Side-chain preferences of a nanobody modelled against shikimate kinase

The starting design is a nanobody of 115 residues that lies against a helix-and-loop surface of shikimate kinase from Candidatus Nomurabacteria, using all three CDR loops and part of its framework. The structures and effects on binding described here are all computed by a prediction model, and none is measured in a laboratory. Residues are numbered sequentially along each chain, without an antibody numbering scheme.

The target sequence, possibly one domain of the enzyme, is: MRKIYYVTGVSGTGKTTVTKELNKRGIFAIDQDSKEYGLCSWKHNKTMRNAKFEYGIGKEFLEANDWYCDIEKLKKILNENEKISFVCGVSANQDEYLNLFDKVFLLQCPLETLVKRIDEREDHQFGKHQSEKEHILNWYKDFPQNLIDKGAIVINNINPINIVVDKILKNIS

The starting nanobody sequence is: QVQLQESGGGLVQAGGSLRLSCAVSGILVNRFSVYWYRQAPGKQRELVAIIVSNGRIEYADSAKGRFTISRDNTKNTVYLQMDNLKPEDTAVYYCNATRGIYSYWGQGTQVTVSS

In silico complex, binder last:
Amino acid sequence: MRKIYYVTGVSGTGKTTVTKELNKRGIFAIDQDSKEYGLCSWKHNKTMRNAKFEYGIGKEFLEANDWYCDIEKLKKILNENEKISFVCGVSANQDEYLNLFDKVFLLQCPLETLVKRIDEREDHQFGKHQSEKEHILNWYKDFPQNLIDKGAIVINNINPINIVVDKILKNIS
Amino acid sequence: QVQLQESGGGLVQAGGSLRLSCAVSGILVNRFSVYWYRQAPGKQRELVAIIVSNGRIEYADSAKGRFTISRDNTKNTVYLQMDNLKPEDTAVYYCNATRGIYSYWGQGTQVTVSS
């Protein structure tokens, strides 16, 4: 039976790492930010025109532009797999498509851990500039609670990745 | 500057009705999911209703059949029509506008339902 699951969280909570571990285990998982699928792009939040993100221009760009997911392309990709699928990511318009998923998982970590992970990671540059970091911290205040209120399953990402993914898979078996 | 302002609360007898408004400025309300929450003294905040940017509506079980959420894009306002009110509906009601990781809150409006 086809089942589809969403794994979300603010930047720095481990979405890419979860994606990689799921794939290593032979489970279909896509990184929503990956260029491979072309699912998301920056769009101006009023006009919907394409926008180009440049690191370090932070606050003004982030206030005017959304990381937006192409819902029809997402549906296409998910419909091509007849087994379990994971989508790991976040987008401005996710409330429009989260009802497609059988379960939604929310990755969390303590705020101090989040800041440390953003400062230390080498595979992403988003969030390292002060203005981008401030936006991530503001998002952390409300984003998790809205998802919890809608029934998301909380997964604390403070352990080795194999344990984190074991917890996710326990909730779908 | 984004601002959300709730209004329409007050004191009402059990079985009565109230219409709450969430007037929004600084953003286009139809680009956001708009949530109504409520919080009674000493209790956790609970979700009441959602209208998603694309128009899809969801209700908490406590609200189904009695409450109706709606949106007027020309007034940039979201409403919560509350019918057949019960004393357990007494709470401060908040609107929240969310788009992905962006979130804005109003100050809340008090609803008091007397028996």

In CDR1, Arg31 reaches the target loop bearing Asn45 and Met48, while Ser33 and Tyr35 hydrogen-bond to the target's Asp95. CDR2 lies along the helix carrying Asp95, Glu96 and Asn99. CDR3 forms a salt bridge with the target's Asp66 and touches its Ala92, Trp139 and Asp142, and the framework residues Tyr37 and Arg45 engage the target's Asp149. In each round, a script mutates the best design so far, called the incumbent, and the variant is compared with it.

The first round introduces Y35L/V52E, which is predicted to diminish binding sharply. The variant cannot be placed on the target with confidence. In the incumbent, Tyr35 bonds to the target's Asp95 and rests against Lys150, while Val52 in CDR2 covers the target's Asp95 and Glu96. Leucine lacks the bonding hydroxyl, and glutamate would bring negative charge to an acidic patch, so either mutation could be responsible.

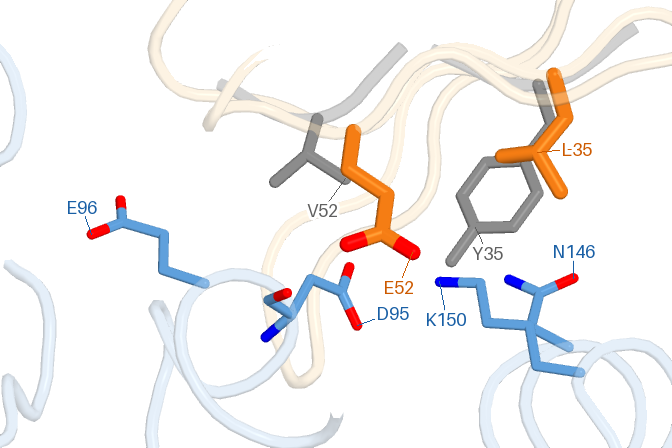
Y35L/V52E beside the target's Asp95, Glu96, Asn146 and Lys150, with old side chains in gray, new ones in orange and target residues in blue. In every panel, a dashed line is a polar contact in that particular model; the text counts only contacts that most of the models share.

With R31T/S103K in round two, the modelled interface deteriorates. Arg31 bonds to the backbone of the target's Asn45 and lies on Met48, whereas the short threonine only grazes Asn45. In CDR3, Lys103 gives up the serine's hydrogen bond to the target's Asp142, instead leaning on Asp142 and Phe143 and bonding to Asn146. The binder's Arg56 also comes close to the like-charged Lys150 of the target. The cost cannot be divided between the mutations.

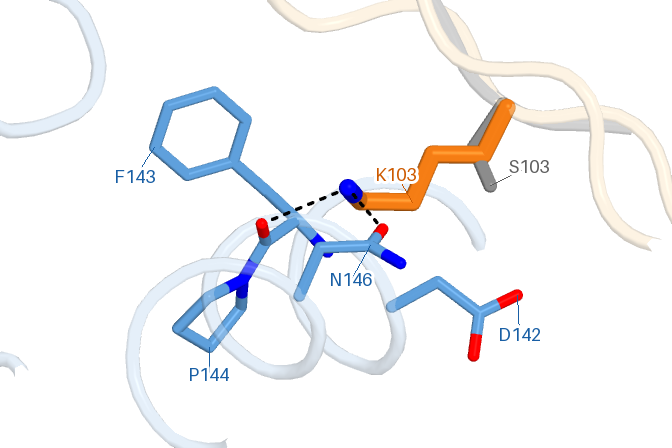
S103K with the target's Asp142, Phe143, Pro144 and Asn146.

Round three tests I101D in CDR3, and the variant is inferior by the score. Isoleucine rests on the target's Trp139. Aspartate keeps that contact and adds a hydrogen bond to the target's His135, but the binder's Arg45 loses its salt bridge to Asp149. The new bond probably does not repay the cost of placing a charge against an aromatic surface.

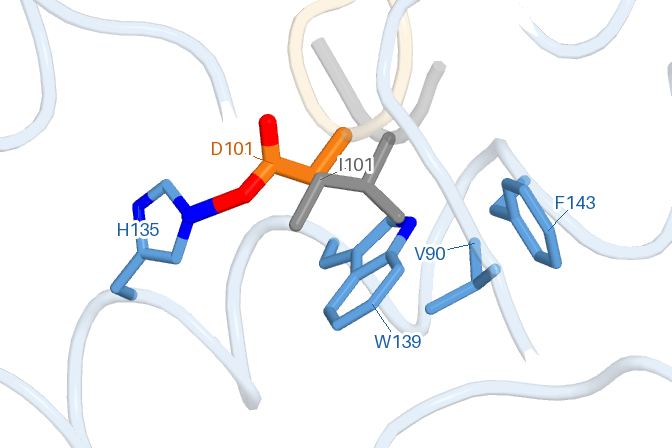
I101D among the target's Val90, His135, Trp139 and Phe143.

R31S/Y35Q/R99W follows in round four and is predicted to diminish binding greatly. No reliable arrangement of the complex emerges. The mutations remove Arg31 from the target's Asn45 loop, Tyr35 from its Asp95, and the CDR3 residue Arg99 from its salt bridge with Asp66. Tryptophan cannot replace that charge pairing, although any of these losses might explain the result.

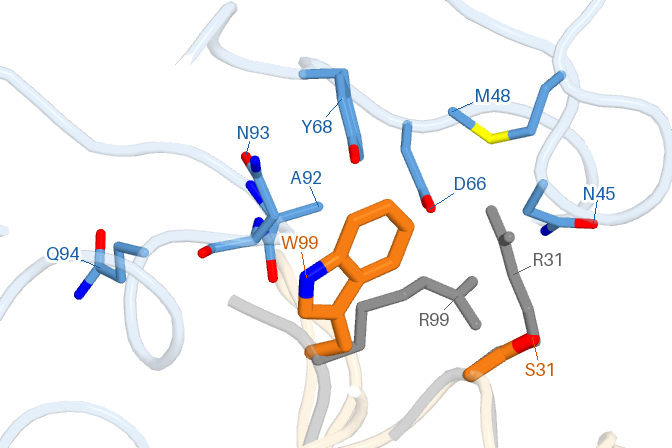
R99W and R31S, laid onto the earlier design's pose, near the target's Asn45, Met48, Asp66 and Ala92.

In round five, R31D alone leaves the design far inferior by the score. The model finds no dependable pose, and here a single change accounts for it. Aspartate is too short to copy arginine's reach over the target's Met48 and cannot donate a hydrogen bond to the Asn45 backbone. A negative charge may also be unwelcome at this largely acidic site.

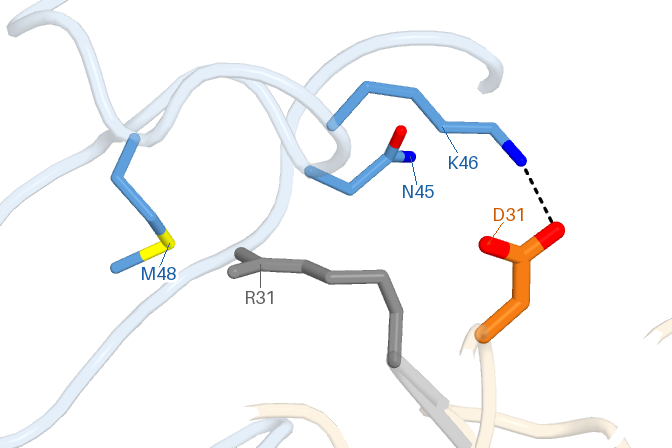
R31D beside the target's Asn45, Lys46 and Met48.

Round six makes the CDR2 mutation R56K, and the modelled interface deteriorates severely. Arg56 bonds to the backbone of the target's Asp95 and lies against Asn99, but with lysine the placement of the whole nanobody becomes uncertain. Since the charge is retained, the position appears to depend on arginine's reach and its flat, hydrogen-bonding guanidinium group.

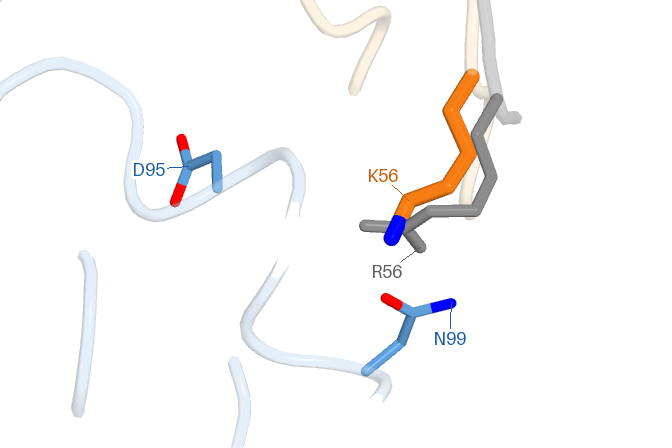
R56K next to the target's Asp95 and Asn99.

N54R/Y102I, in round seven, leaves predicted binding about the same. In CDR2, Arg54 preserves the asparagine's contact with the target's Glu96, bonds to it through the binder backbone, and adds a hydrogen bond to the target's Tyr68. In CDR3, Ile102 loses the tyrosine's bond to the backbone of the target's Leu62 but touches Leu62 and Trp139. The binder's Arg31 meanwhile leaves Met48. Gains and losses may cancel, and the starting design remains the incumbent.

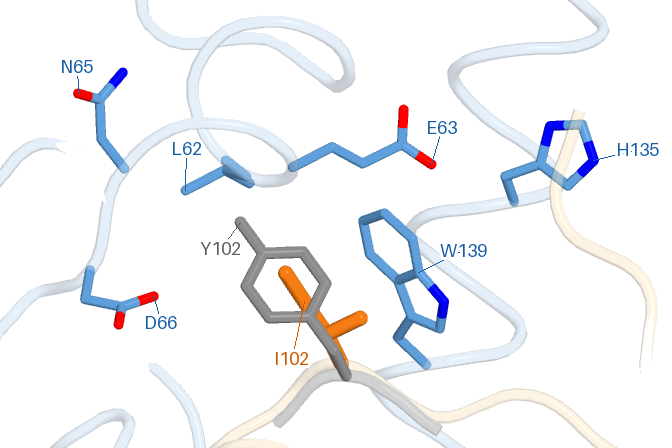
Y102I with the target's Leu62, Glu63, Asp66, His135 and Trp139.

Round eight tests I101L, which is predicted to boost binding. Where isoleucine meets the target's Trp139, leucine also reaches Val90 and Phe143. Branching farther from the backbone seems to let it fit this hydrophobic patch more fully in the present CDR3. The variant becomes the incumbent.

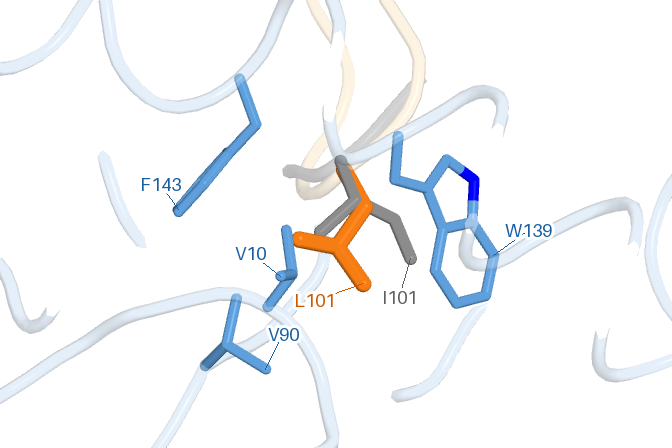
I101L among the target's Val10, Val90, Trp139 and Phe143.

The modelled interface improves with the CDR3 pair T98V/R99K in round nine. Valine gives up the threonine's hydrogen bond to the target's Asn146 and only brushes Asn146 and Asp95. Lys99 maintains the salt bridge to the target's Asp66 and also rests on Ala92. Lysine thus serves for this charge pairing, but the contacts do not reveal which mutation supplies the gain. Both are carried forward.

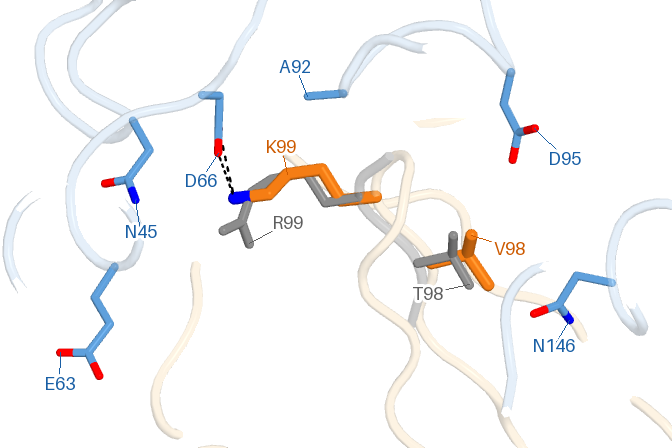
T98V/R99K near the target's Asp66, Ala92, Asp95 and Asn146.

Round ten combines N54L/R56I/G100P and is far inferior by the score. Leu54 stays on the target's Glu96, but Ile56 loses the arginine's contacts with Asp95 and Asn99. Gly100 in CDR3 forms a backbone-to-backbone hydrogen bond with the target's Ala92, which gives way to packing against Val90, Ser91, Ala92 and Trp139 when proline, lacking an amide hydrogen, takes its place. The binder's Leu101 also withdraws from the target's Val10, Val90 and Phe143. The changes at 56 and 100 are both plausible causes.

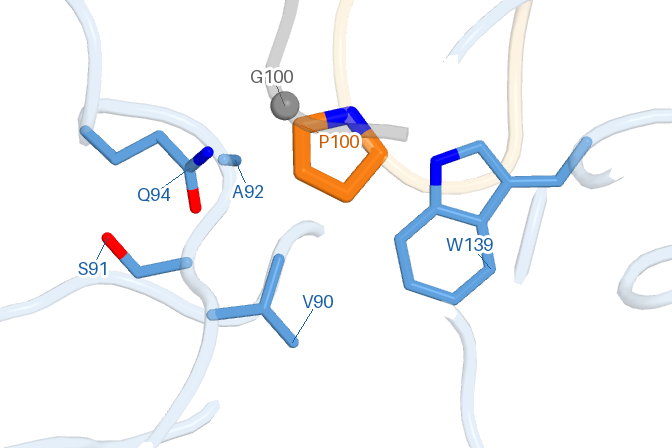
G100P beside the target's Val90, Ser91, Ala92 and Trp139.

In round eleven, R56L/V98K/L101F is predicted to diminish binding heavily. The model yields no trustworthy complex. Losing Arg56 from the target's Asp95 backbone might suffice, given round six. Lysine also introduces length and charge where valine scarcely meets the target, and phenylalanine may crowd the hydrophobic patch occupied by leucine.

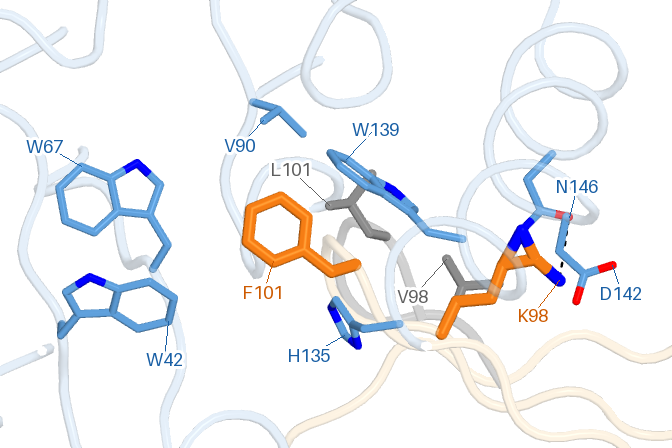
L101F and V98K near the target's Val90, Trp139, Asp142 and Asn146.

R31H/R56L, the pair in round twelve, makes the modelled interface deteriorate markedly. His31 retains a bond to the backbone of the target's Asn45 and touches Lys46, but lacks the arginine's bond to the Lys46 backbone and its contact with Met48. Leu56 hardly reaches the target's Asn99 and makes no bond to Asp95. Both shorter residues appear to be incomplete substitutes for arginine.

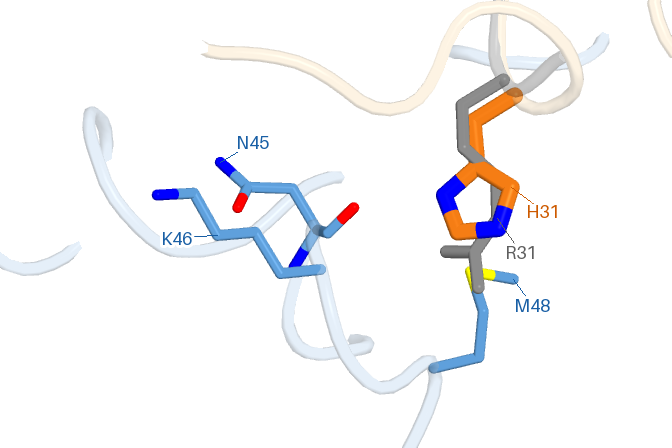
R31H with the target's Asn45, Lys46 and Met48.

Round thirteen introduces E58S/N96V/L101I, and the variant is superior by the score. Glu58 in CDR2 only skims the target's Lys150, and Asn96 at the base of CDR3 bonds to its Asn146. Neither replacement keeps a stable target contact, and the restored Ile101 retains only Phe143 from the leucine's patch. Elsewhere, Tyr35 gains packing on the target's Asp95 and a bond to Lys150, and Arg45 gains a salt bridge to Asp142. The benefit may come from this reseating or from reduced negative charge, so it does not show that isoleucine beats leucine. All three mutations enter the incumbent.

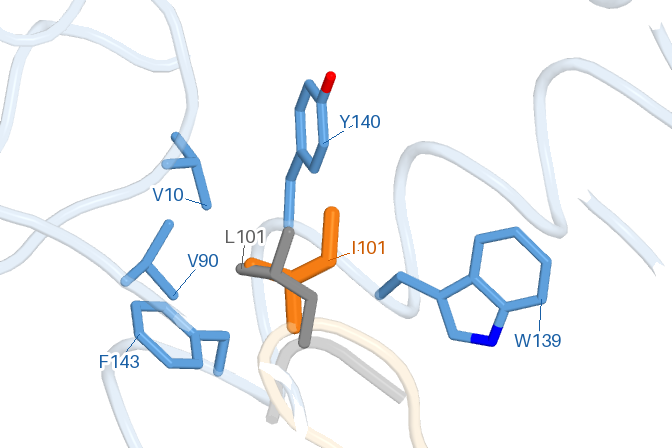
L101I among the target's Val10, Val90, Trp139, Tyr140 and Phe143.

V98L/G100Y/I101V in round fourteen is predicted to diminish binding substantially. Leu98 presses on the target's Asn146, while Val101 moves from Phe143 to His135 and Trp139. Tyr100 spreads over the target's Trp67, Trp139 and the loop from Val90 to Ala92, but the glycine's backbone bond to Ala92 disappears. The binder's Tyr35 also loses its packing on Asp95 and Asn146. As with proline, a side chain at 100 may obstruct the close approach of the backbones, although neither mutation is tested alone.

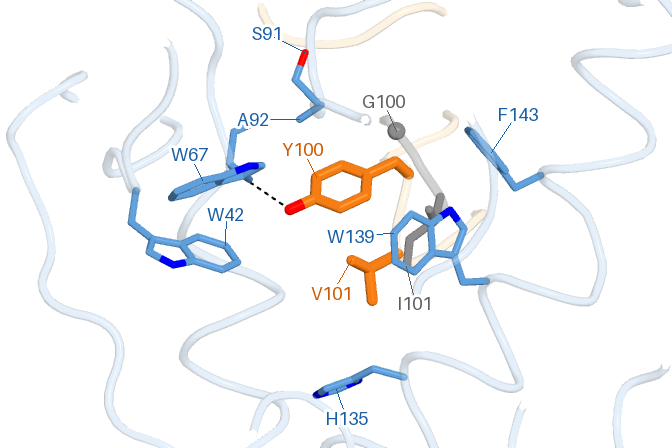
G100Y/I101V near the target's Trp67, Ala92, His135, Trp139 and Phe143.

Round fifteen, R31Q/Y104L, is far inferior by the score. Glutamine makes only glancing contact with the target's Asn45 and Lys46, without the arginine's backbone bond or its hold on Met48. In CDR3, Tyr104 lies against the target's Trp139, whereas leucine finds no lasting partner. Each change removes a contact, and both may contribute.

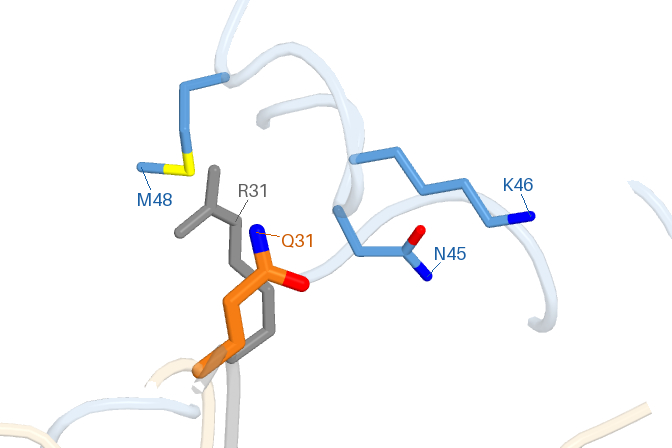
R31Q beside the target's Asn45, Lys46 and Met48.

With S53N/V98R/K99M in round sixteen, the modelled interface deteriorates drastically. The nanobody has no well-defined position on the target. Methionine resembles lysine in shape but cannot form its salt bridge to the target's Asp66. The variant also replaces Ser53 in CDR2, which bonds to the target's Glu96, and puts a bulky charge at 98, so the cause remains unresolved.

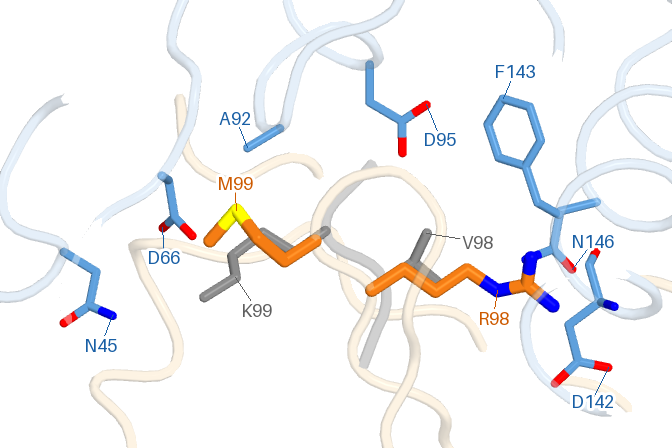
K99M and V98R, laid onto the earlier design's pose, near the target's Asp66, Ala92, Asp95 and Asn146.

Round seventeen tests N54T/Y102N, which is predicted to diminish binding. Thr54 adds hydrogen bonds to the target's Glu96 through its side chain and backbone, while the neighbouring Ser53 trades its side-chain bond for a backbone one. Asn102 replaces the tyrosine's packing on the target's Trp139 with a hydrogen bond. The added polar contacts perhaps fail to compensate for the lost aromatic packing.

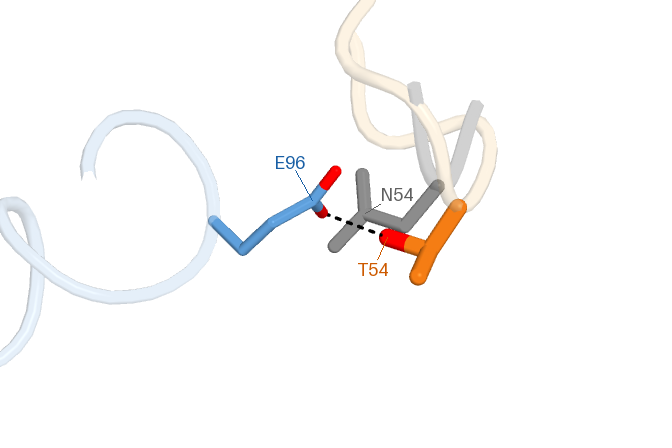
N54T next to the target's Glu96.

The best design overall is the incumbent from round thirteen. It differs from the start by E58S/N96V/T98V/R99K, with position 101 back at isoleucine. It is far superior to the start by the score, and its interface is predicted with confidence.

Its sequence is: QVQLQESGGGLVQAGGSLRLSCAVSGILVNRFSVYWYRQAPGKQRELVAIIVSNGRISYADSAKGRFTISRDNTKNTVYLQMDNLKPEDTAVYYCVAVKGIYSYWGQGTQVTVSS

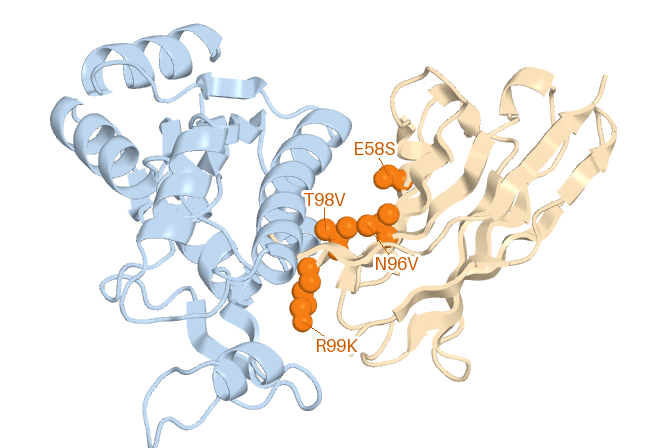
The final complex, with the target in pale blue, the nanobody in pale orange and the side chains that differ from the start as orange spheres.

Against this target, the predictions favor arginine at binder positions 31 and 56, where it reaches the target backbone around Asn45 and Lys46 and at Asp95. Every variant replacing either fares worse, and even lysine does not serve at 56. They also favor a positive residue at 99 facing the target's Asp66, and a branched hydrophobic residue, leucine or isoleucine, at 101 near its Trp139 and Phe143.

On evidence from combined mutations, the predictions favor glycine at 100 against the target's Ala92, tyrosine at 35 between its Asp95 and Lys150, and tyrosines at 102 and 104 on its Trp139, although isoleucine at 102 appears in a neutral variant. Small, uncharged residues suit binder positions 58, 96 and 98. Ser33, Tyr37, Arg45 and Trp105 supply further bonds to the target's acidic residues but are never varied. The predictions argue against aspartate at 31 or 101 and, less directly, against bulk at 98 or 100 and against trading a backbone hydrogen bond for additional side-chain packing.